# Minibinder design against the p190 RhoGAP FF domain

The target is the FF domain of Rho GTPase-activating protein 190 from Drosophila melanogaster.

Target sequence: YQESAKSRKELLDTRSEAVTRLIRNQITDYHVLWSQGSKMLSQYREWNEFLNIFGHEAGQKLFRRHMKK

Starting minibinder: SEEVSEEERERNERVLKALKKRLRRLIRKVKKMPLSKKDRARADAYIAFIKEYIADFDASSPDGAQKAKSLKSDIRQLIKFVKKAAAAAAQ

Co-folded model of the target and the binder:
Amino acid sequence: YQESAKSRKELLDTRSEAVTRLIRNQITDYHVLWSQGSKMLSQYREWNEFLNIFGHEAGQKLFRRHMKK
Amino acid sequence: SEEVSEEERERNERVLKALKKRLRRLIRKVKKMPLSKKDRARADAYIAFIKEYIADFDASSPDGAQKAKSLKSDIRQLIKFVKKAAAAAAQ
């Protein structure tokens, strides 16, 4: 008997790491607007699935984290 | 995909109108700011992209509200950039 909240957290962690790698690999300019970045990332299944599961705010948080550097 | 309600479309159009007005004021302020040549070029590129994003905006689209939030985020990013760039140039 497993808690769905724990499984969801593990899924979030796993998918967040994959999306972070995607952002790092595809967005090489640290001066990219959110609309520019999200439009470019929208061509990738990993990004679209992450947004469908966890919402646009979660994806934007990962994007902003990358842009801080 | 379905079209949004007339009420939602009108709300999205009001938000867009407010953001356009905010952008026009910001562009005027940026022209007066003491920015380096490099930072001014970056600000101009941001402004050009935001103008294109506005031109492609569809208030009736199912994702219109989310796109309006993204536009607001872009304008906030521009403001943060030019304030930081102007402060650096003043030193």

All structures and binding effects described here are computed predictions, not experimental measurements.

## The binder's third helix

The first candidate carries Ser70→Asp in helix 3 of the starting binder, which has no reliable placement on the target. It scores above the start and becomes the template, the design on which further mutations are made. Asp70 hydrogen-bonds to target Trp34 and rests against it. A carboxylate is a good partner for an indole NH and reaches farther than a serine hydroxyl, which may help fix the binder's position.

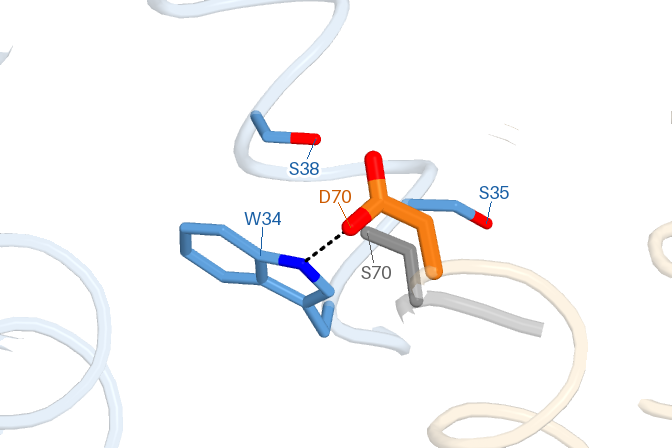
Ser70→Asp near target Trp34, Ser35 and Ser38, with the old side chain gray, the new one orange and target residues blue. Only one of the repeated predictions is pictured each time, with dashes for its possible hydrogen bonds; a bond that most other predictions lack is treated as absent in the text.

Ser73→Val + Gln77→Leu makes the same helix more hydrophobic. Ser73 hydrogen-bonds to target Gln60, while Gln77 touches target Leu33 and bonds to the backbone of target Trp34. Predicted affinity falls, and both mutations are dropped. The binder can no longer be placed with confidence, plausibly because neither new side chain can form hydrogen bonds.

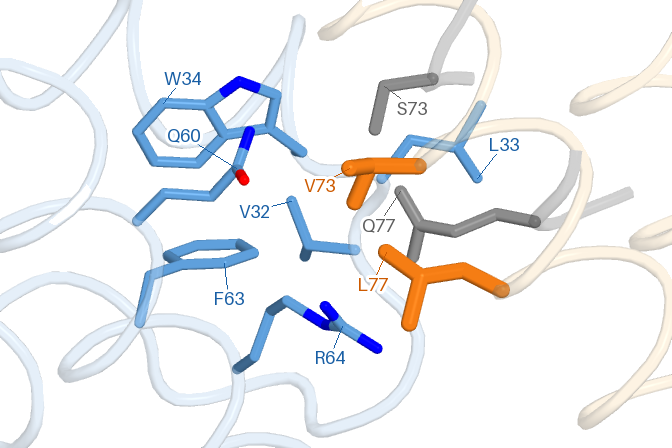
Ser73→Val + Gln77→Leu with target Val32, Leu33, Trp34, Gln60, Phe63 and Arg64.

## Helix 2 and the target's His31–Gln36 stretch

Arg42→Tyr + Tyr46→Lys + Phe49→Val + Tyr53→Phe reworks binder helix 2. Arg42 lies against target His31, and Tyr46 bonds to that residue's backbone while touching both it and target Leu33. Phe49 meets target Ser35 and Gln36, and Tyr53 meets the same serine. This candidate scores slightly below the template and is set aside. It yields no dependable complex, so contacts cannot show which mutation is responsible.

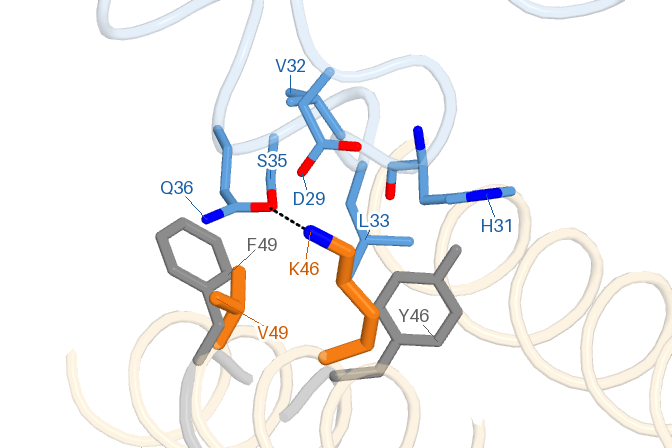
Tyr46→Lys + Phe49→Val with target Asp29, His31, Val32, Leu33, Ser35 and Gln36.

Glu7→Ala + Arg28→Lys + Arg42→Tyr + Phe49→Val again replaces the arginine on target His31 and the phenylalanine on target Ser35 and Gln36, along with two helix 1 residues that lack steady target contacts. The set is predicted to be beneficial and enters the template. Tyr42 stays on target His31, which binder Phe81 now also reaches, and Val49 sits against target Leu33 and Gln36. Helix 1's new residues remain out of contact. The smaller valine may let the target loop settle closer, though no mutation is isolated here.

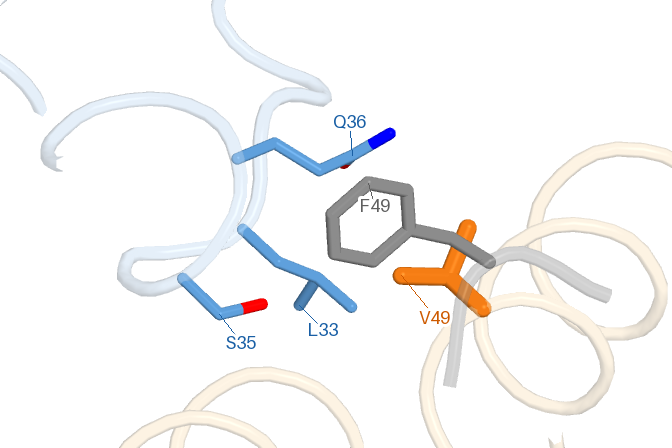
Phe49→Val beside target Leu33, Ser35 and Gln36.

In Tyr53→Phe + Ala86→Asn, the outgoing tyrosine touches target Ser35 and the alanine has no lasting partner on the target. Predicted affinity rises, and both mutations are kept. Phe53 contacts target Gln36 as well as Ser35, while Asn86 stays unengaged. Removing the hydroxyl may let the ring fit better against the target helix, but an indirect effect of Asn86 cannot be excluded.

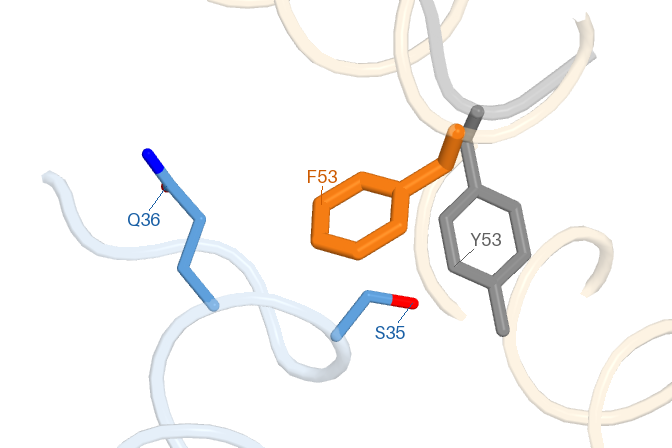
Tyr53→Phe beside target Ser35 and Gln36.

Tyr42→Thr alone replaces a ring lying on target His31. The mutation is predicted to be deleterious, so tyrosine stays. Thr42 still touches the histidine, but binder Phe53 loses target Gln36, and binder Gln66 loses its hydrogen bond to target His56. The short, branched side chain probably supports the loop differently, with effects across the interface.

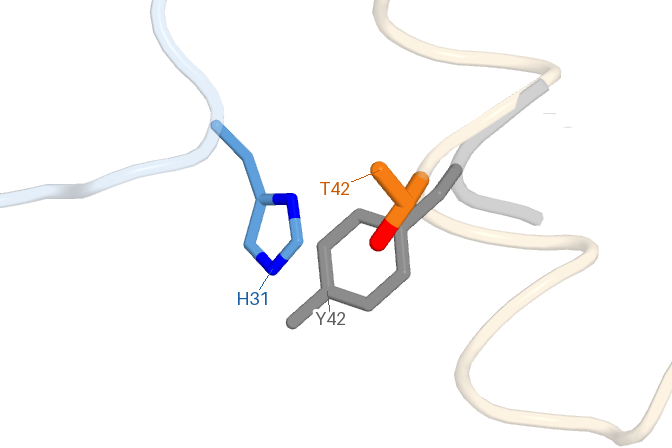
Tyr42→Thr next to target His31.

## Both helices around target Leu33 and Trp34

The next candidate is Val49→Leu + Asp70→His + Asp74→Val + Phe81→Leu. Val49 touches target Leu33 and Gln36, Asp70 bonds to target Trp34, and Phe81 touches target His31. Asp74 lies against target Leu33 and Ser35, hydrogen-bonding to the backbone of target Trp34 and Ser35 and to the serine's hydroxyl. The candidate scores far below the template and is discarded. No reliable binding mode remains. Aspartate suits the exposed backbone NH groups at the start of a helix, so losing Asp74 is a likely contributor.

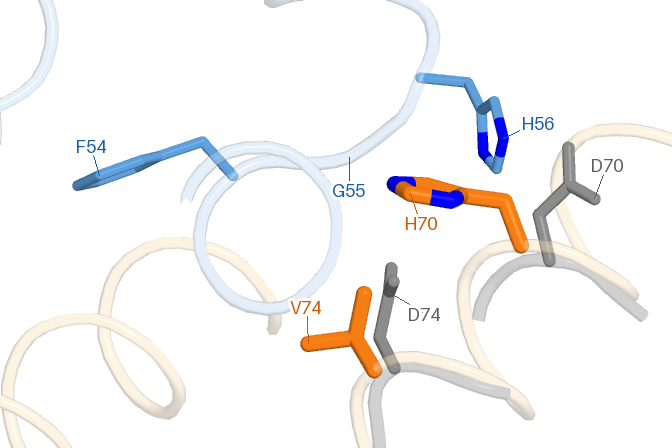
Asp70→His + Asp74→Val, with the previous binder superimposed on the new pose and target Phe54, Gly55 and His56 drawn.

Tyr46→Met + Lys51→Glu + Phe53→Ser + Arg76→Glu removes the rings on target His31 and Leu33 (Tyr46) and on target Ser35 and Gln36 (Phe53). Lys51 and Arg76 have no regular target partners. Predicted affinity falls sharply, and the template stands. Met46 keeps the tyrosine's contacts, but Ser53 only grazes target Ser35, and binder Asp74 no longer packs against that residue. Target Arg64 gains a salt bridge from Glu76 and a hydrogen bond from binder Ser73. These apparently cannot offset the costs, which may include thinner packing around the target serine.

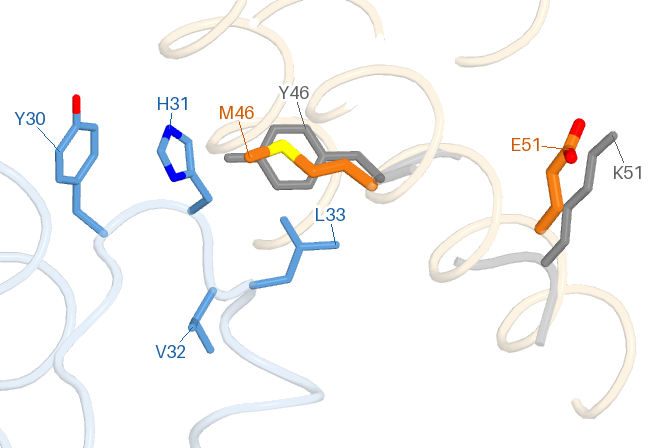
Tyr46→Met + Lys51→Glu with target Tyr30, His31, Val32 and Leu33.

Tyr46→Ile + Gln66→Thr + Asp70→Ile + Asp74→Asn alters the ring on target His31 and Leu33, the glutamine bonded to target His56, and the aspartates holding target Trp34 and Ser35. The combination is predicted to be strongly deleterious and is not kept. The binder's placement becomes uncertain. Asparagine preserves aspartate's shape without its charge, so the charge may matter, but the other mutations could equally explain the loss.

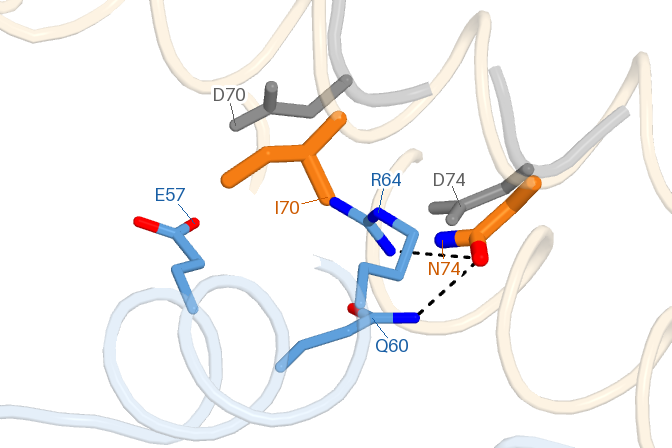
Asp70→Ile + Asp74→Asn, with the previous binder overlaid on the new pose and target Glu57, Gln60 and Arg64 drawn.

## Binder position 46 and the target loop

In Ala45→Lys + Tyr46→Lys + Val82→Ala + Ala90→Gln, only Tyr46 starts with steady contacts, on target His31 and Leu33. The candidate scores above the template and replaces it. Lys46 hydrogen-bonds to the backbone of target His31 and lies along target Leu33. Lys45 brushes target Asp29, positions 82 and 90 remain out of contact, and binder Phe53 loses target Gln36. Lysine plausibly suits this loop by offering methylenes to the leucine and an amine to a backbone carbonyl. The template now holds all four helix 2 mutations that earlier scored slightly lower together, suggesting that their effect depends on the surrounding sequence.

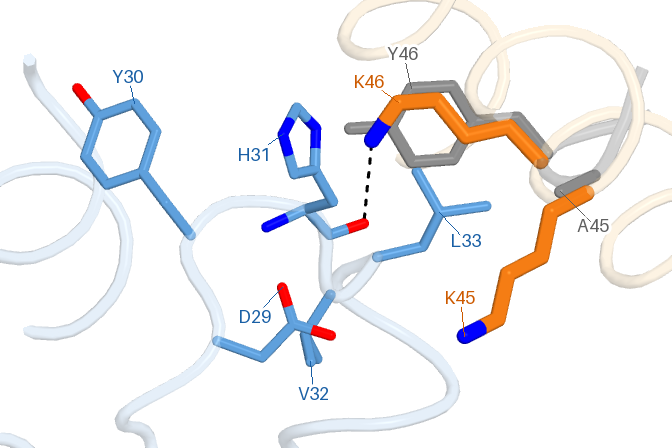
Ala45→Lys + Tyr46→Lys along target Asp29, Tyr30, His31, Val32 and Leu33.

Tyr42→Arg + Lys46→Met + Gly64→Ala + Ala82→Val exchanges the ring on target His31, the lysine bonded to its backbone, and two residues without steady target contacts. Predicted affinity falls steeply, so none is adopted. Arg42 touches target His31, bonds to its backbone and forms a salt bridge with target Asp29, while Met46 keeps only target Leu33. Losing the lysine's amine may contribute, as may replacing a flexible glycine, but the contacts do not explain so large a drop.

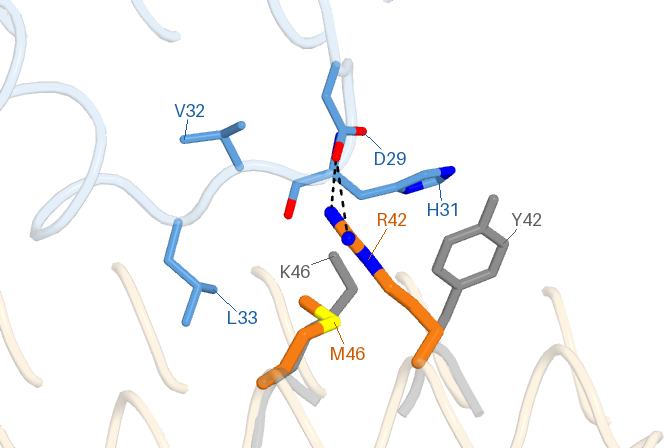
Tyr42→Arg + Lys46→Met with target Asp29, His31, Val32 and Leu33.

Lys46→Gln + Arg76→Glu + Gln77→Asn + Phe81→Thr changes the same lysine and part of helix 3. Gln77 bonds to the backbone of target Val32 and Trp34 and touches target Leu33, Phe81 rests on target His31, and Arg76 is unengaged. This candidate scores far below the template, which is retained. Gln46 reproduces the lysine's contacts, but Asn77 only skims target Leu33 and Thr81 loses contact. Binder Ser73 gains a bond to target Arg64 but stops packing against target Trp34, as binder Asp74 does against target Ser35. The residues at 77 and 81 are probably now too short to hold the loop.

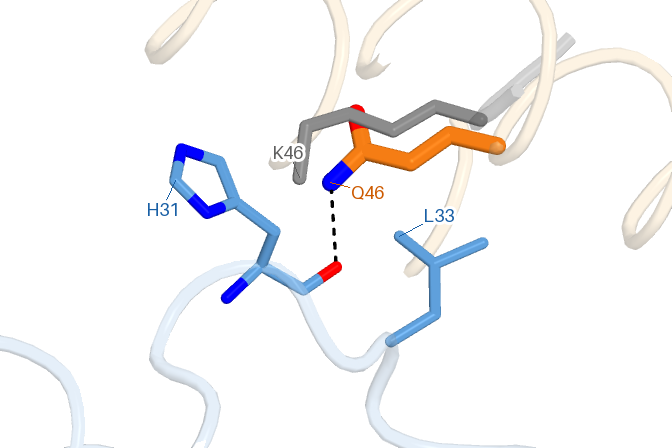
Lys46→Gln beside target His31 and Leu33.

Tyr42→Arg + Lys46→Tyr + Val49→Phe + Asp70→Ser restores starting residues at positions that together contact target His31, Leu33, Trp34 and Gln36. A large fall in predicted affinity follows, and the reversions are rejected. Like the start, this binder has no trustworthy placement. Arg42, Tyr46 and Phe49 all occur in a well-placed earlier template containing Asp70, which makes Ser70 the leading suspect.

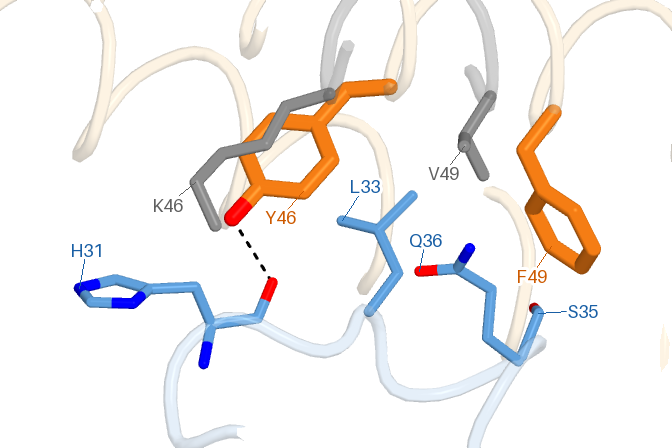
Lys46→Tyr + Val49→Phe with target His31, Leu33, Ser35 and Gln36.

Lys46→Thr changes only the residue that spans target Leu33 and the backbone of target His31. It is predicted to be strongly deleterious, and lysine remains. Thr46 keeps the leucine contact but not the hydrogen bond, and binder Phe81 comes off the histidine. Binder Tyr42 takes up a bond to that backbone and binder Lys45 pairs with target Asp29, without rescuing the design. Position 46 therefore matters in its own right, probably through both reach and a hydrogen-bond donor.

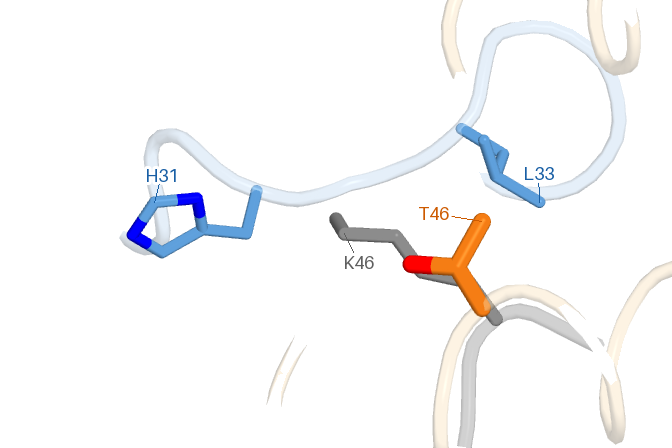
Lys46→Thr beside target His31 and Leu33.

## Helix 3's polar face and the interface edges

Gln66→Arg + Asp74→His replaces the partner of target His56 and the aspartate bonded to target Trp34 and Ser35. The pair scores far below the template and is dropped. No convincing complex forms. A bulkier, mostly neutral histidine is unlikely to mimic the carboxylate. Every candidate lacking Asp74 loses its placement, although each also carries other mutations.

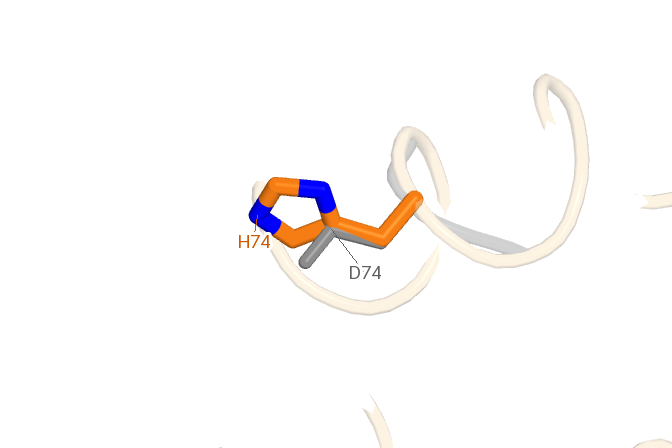
Asp74→His, with the previous binder superimposed on the new pose and no target residue near enough to draw.

Tyr42→His + Phe53→Arg + Gln66→Tyr + Arg76→Gly changes the respective partners of target His31, Ser35 and His56, plus the unengaged arginine. Predicted affinity falls by a wide margin, leaving the template unchanged. His42 touches and hydrogen-bonds to target His31, but Tyr66 hardly reaches target His56, and binder Ser73 loses its bond to target Gln60. Arg53 sits near target Lys39, and binder Lys84 near target Lys69. Repulsion between like charges, lost hydrogen bonds and a helix-weakening glycine may all contribute.

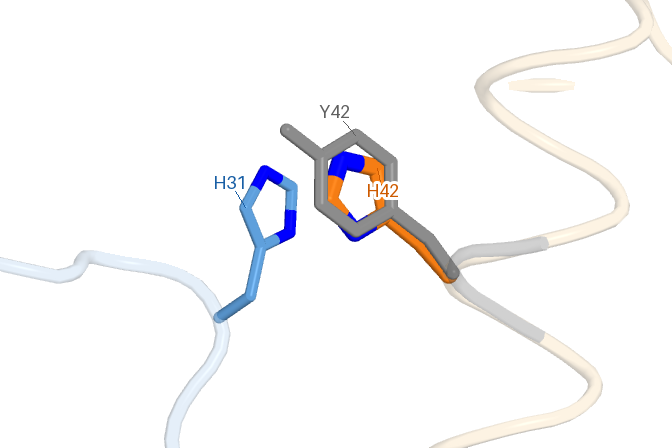
Tyr42→His next to target His31.

Tyr42→His + Asp70→Asn + Gln77→Glu + Phe81→Asp replaces the rings on target His31, the aspartate on target Trp34 and the glutamine bonded to the target backbone. The set is predicted to be deleterious and is not carried forward. His42 bonds to target His31, and Asn70 keeps the bond to target Trp34 while touching target Ser35. Glu77 leaves the backbone for a salt bridge with target Arg64, Asp81 makes no steady contact, and binder Lys46 touches target His31 but loses its backbone bond. The new contacts seem a poor trade for the backbone hydrogen bonds.

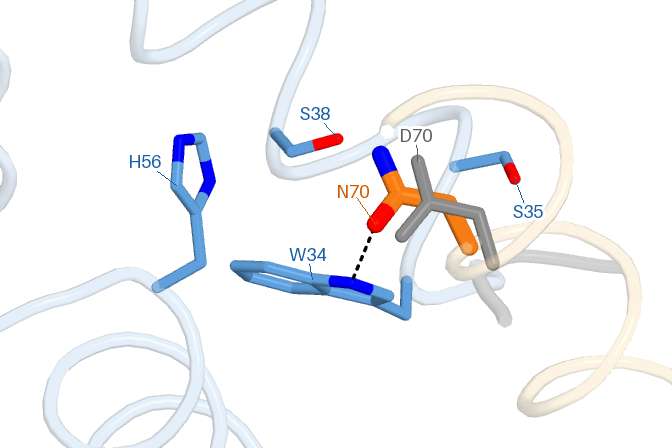
Asp70→Asn with target Trp34, Ser35, Ser38 and His56.

## The interface as a whole

The best design carries Glu7→Ala + Arg28→Lys + Arg42→Tyr + Ala45→Lys + Tyr46→Lys + Phe49→Val + Tyr53→Phe + Ser70→Asp + Val82→Ala + Ala86→Asn + Ala90→Gln. It scores far above the start, and its interface is predicted with moderate confidence.

Final sequence: SEEVSEAERERNERVLKALKKRLRRLIKKVKKMPLSKKDRAYADKKIAVIKEFIADFDASSPDGAQKAKDLKSDIRQLIKFAKKANAAAQQ

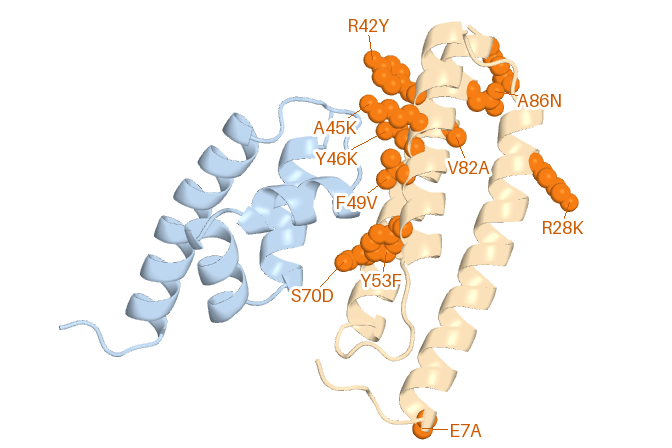
The final complex, with the target pale blue, the binder pale orange and side chains that differ from the start as orange spheres.

The predictions favor a binder that holds the target's His31–Gln36 stretch between two helices, bonding to its backbone while enclosing target Leu33. On helix 3, they favor Asp70 against target Trp34, Asp74 at the backbone of target Trp34 and Ser35, and Gln77 reaching the backbone of target Val32 and Trp34. Binder Gln66 and Ser73 add polar contacts to target His56 and Gln60, and binder Phe81 covers target His31.

On helix 2, they favor tyrosine at 42 against target His31, the long donor lysine at 46, and nonpolar packing from Val49, Ile50 and Phe53. Only the preferences at 42, 46 and 70 are supported by single mutations; the rest are inferred from combinations and contacts.

The predictions argue against making helix 3's hydrogen-bonding residues hydrophobic, putting short side chains at 42, 46, 53, 77 or 81, or placing positive charge near target Lys39. Salt bridges to target Asp29 or Arg64 arise only in lower-scoring candidates, so they are not favored at the expense of backbone hydrogen bonds and close packing around the loop.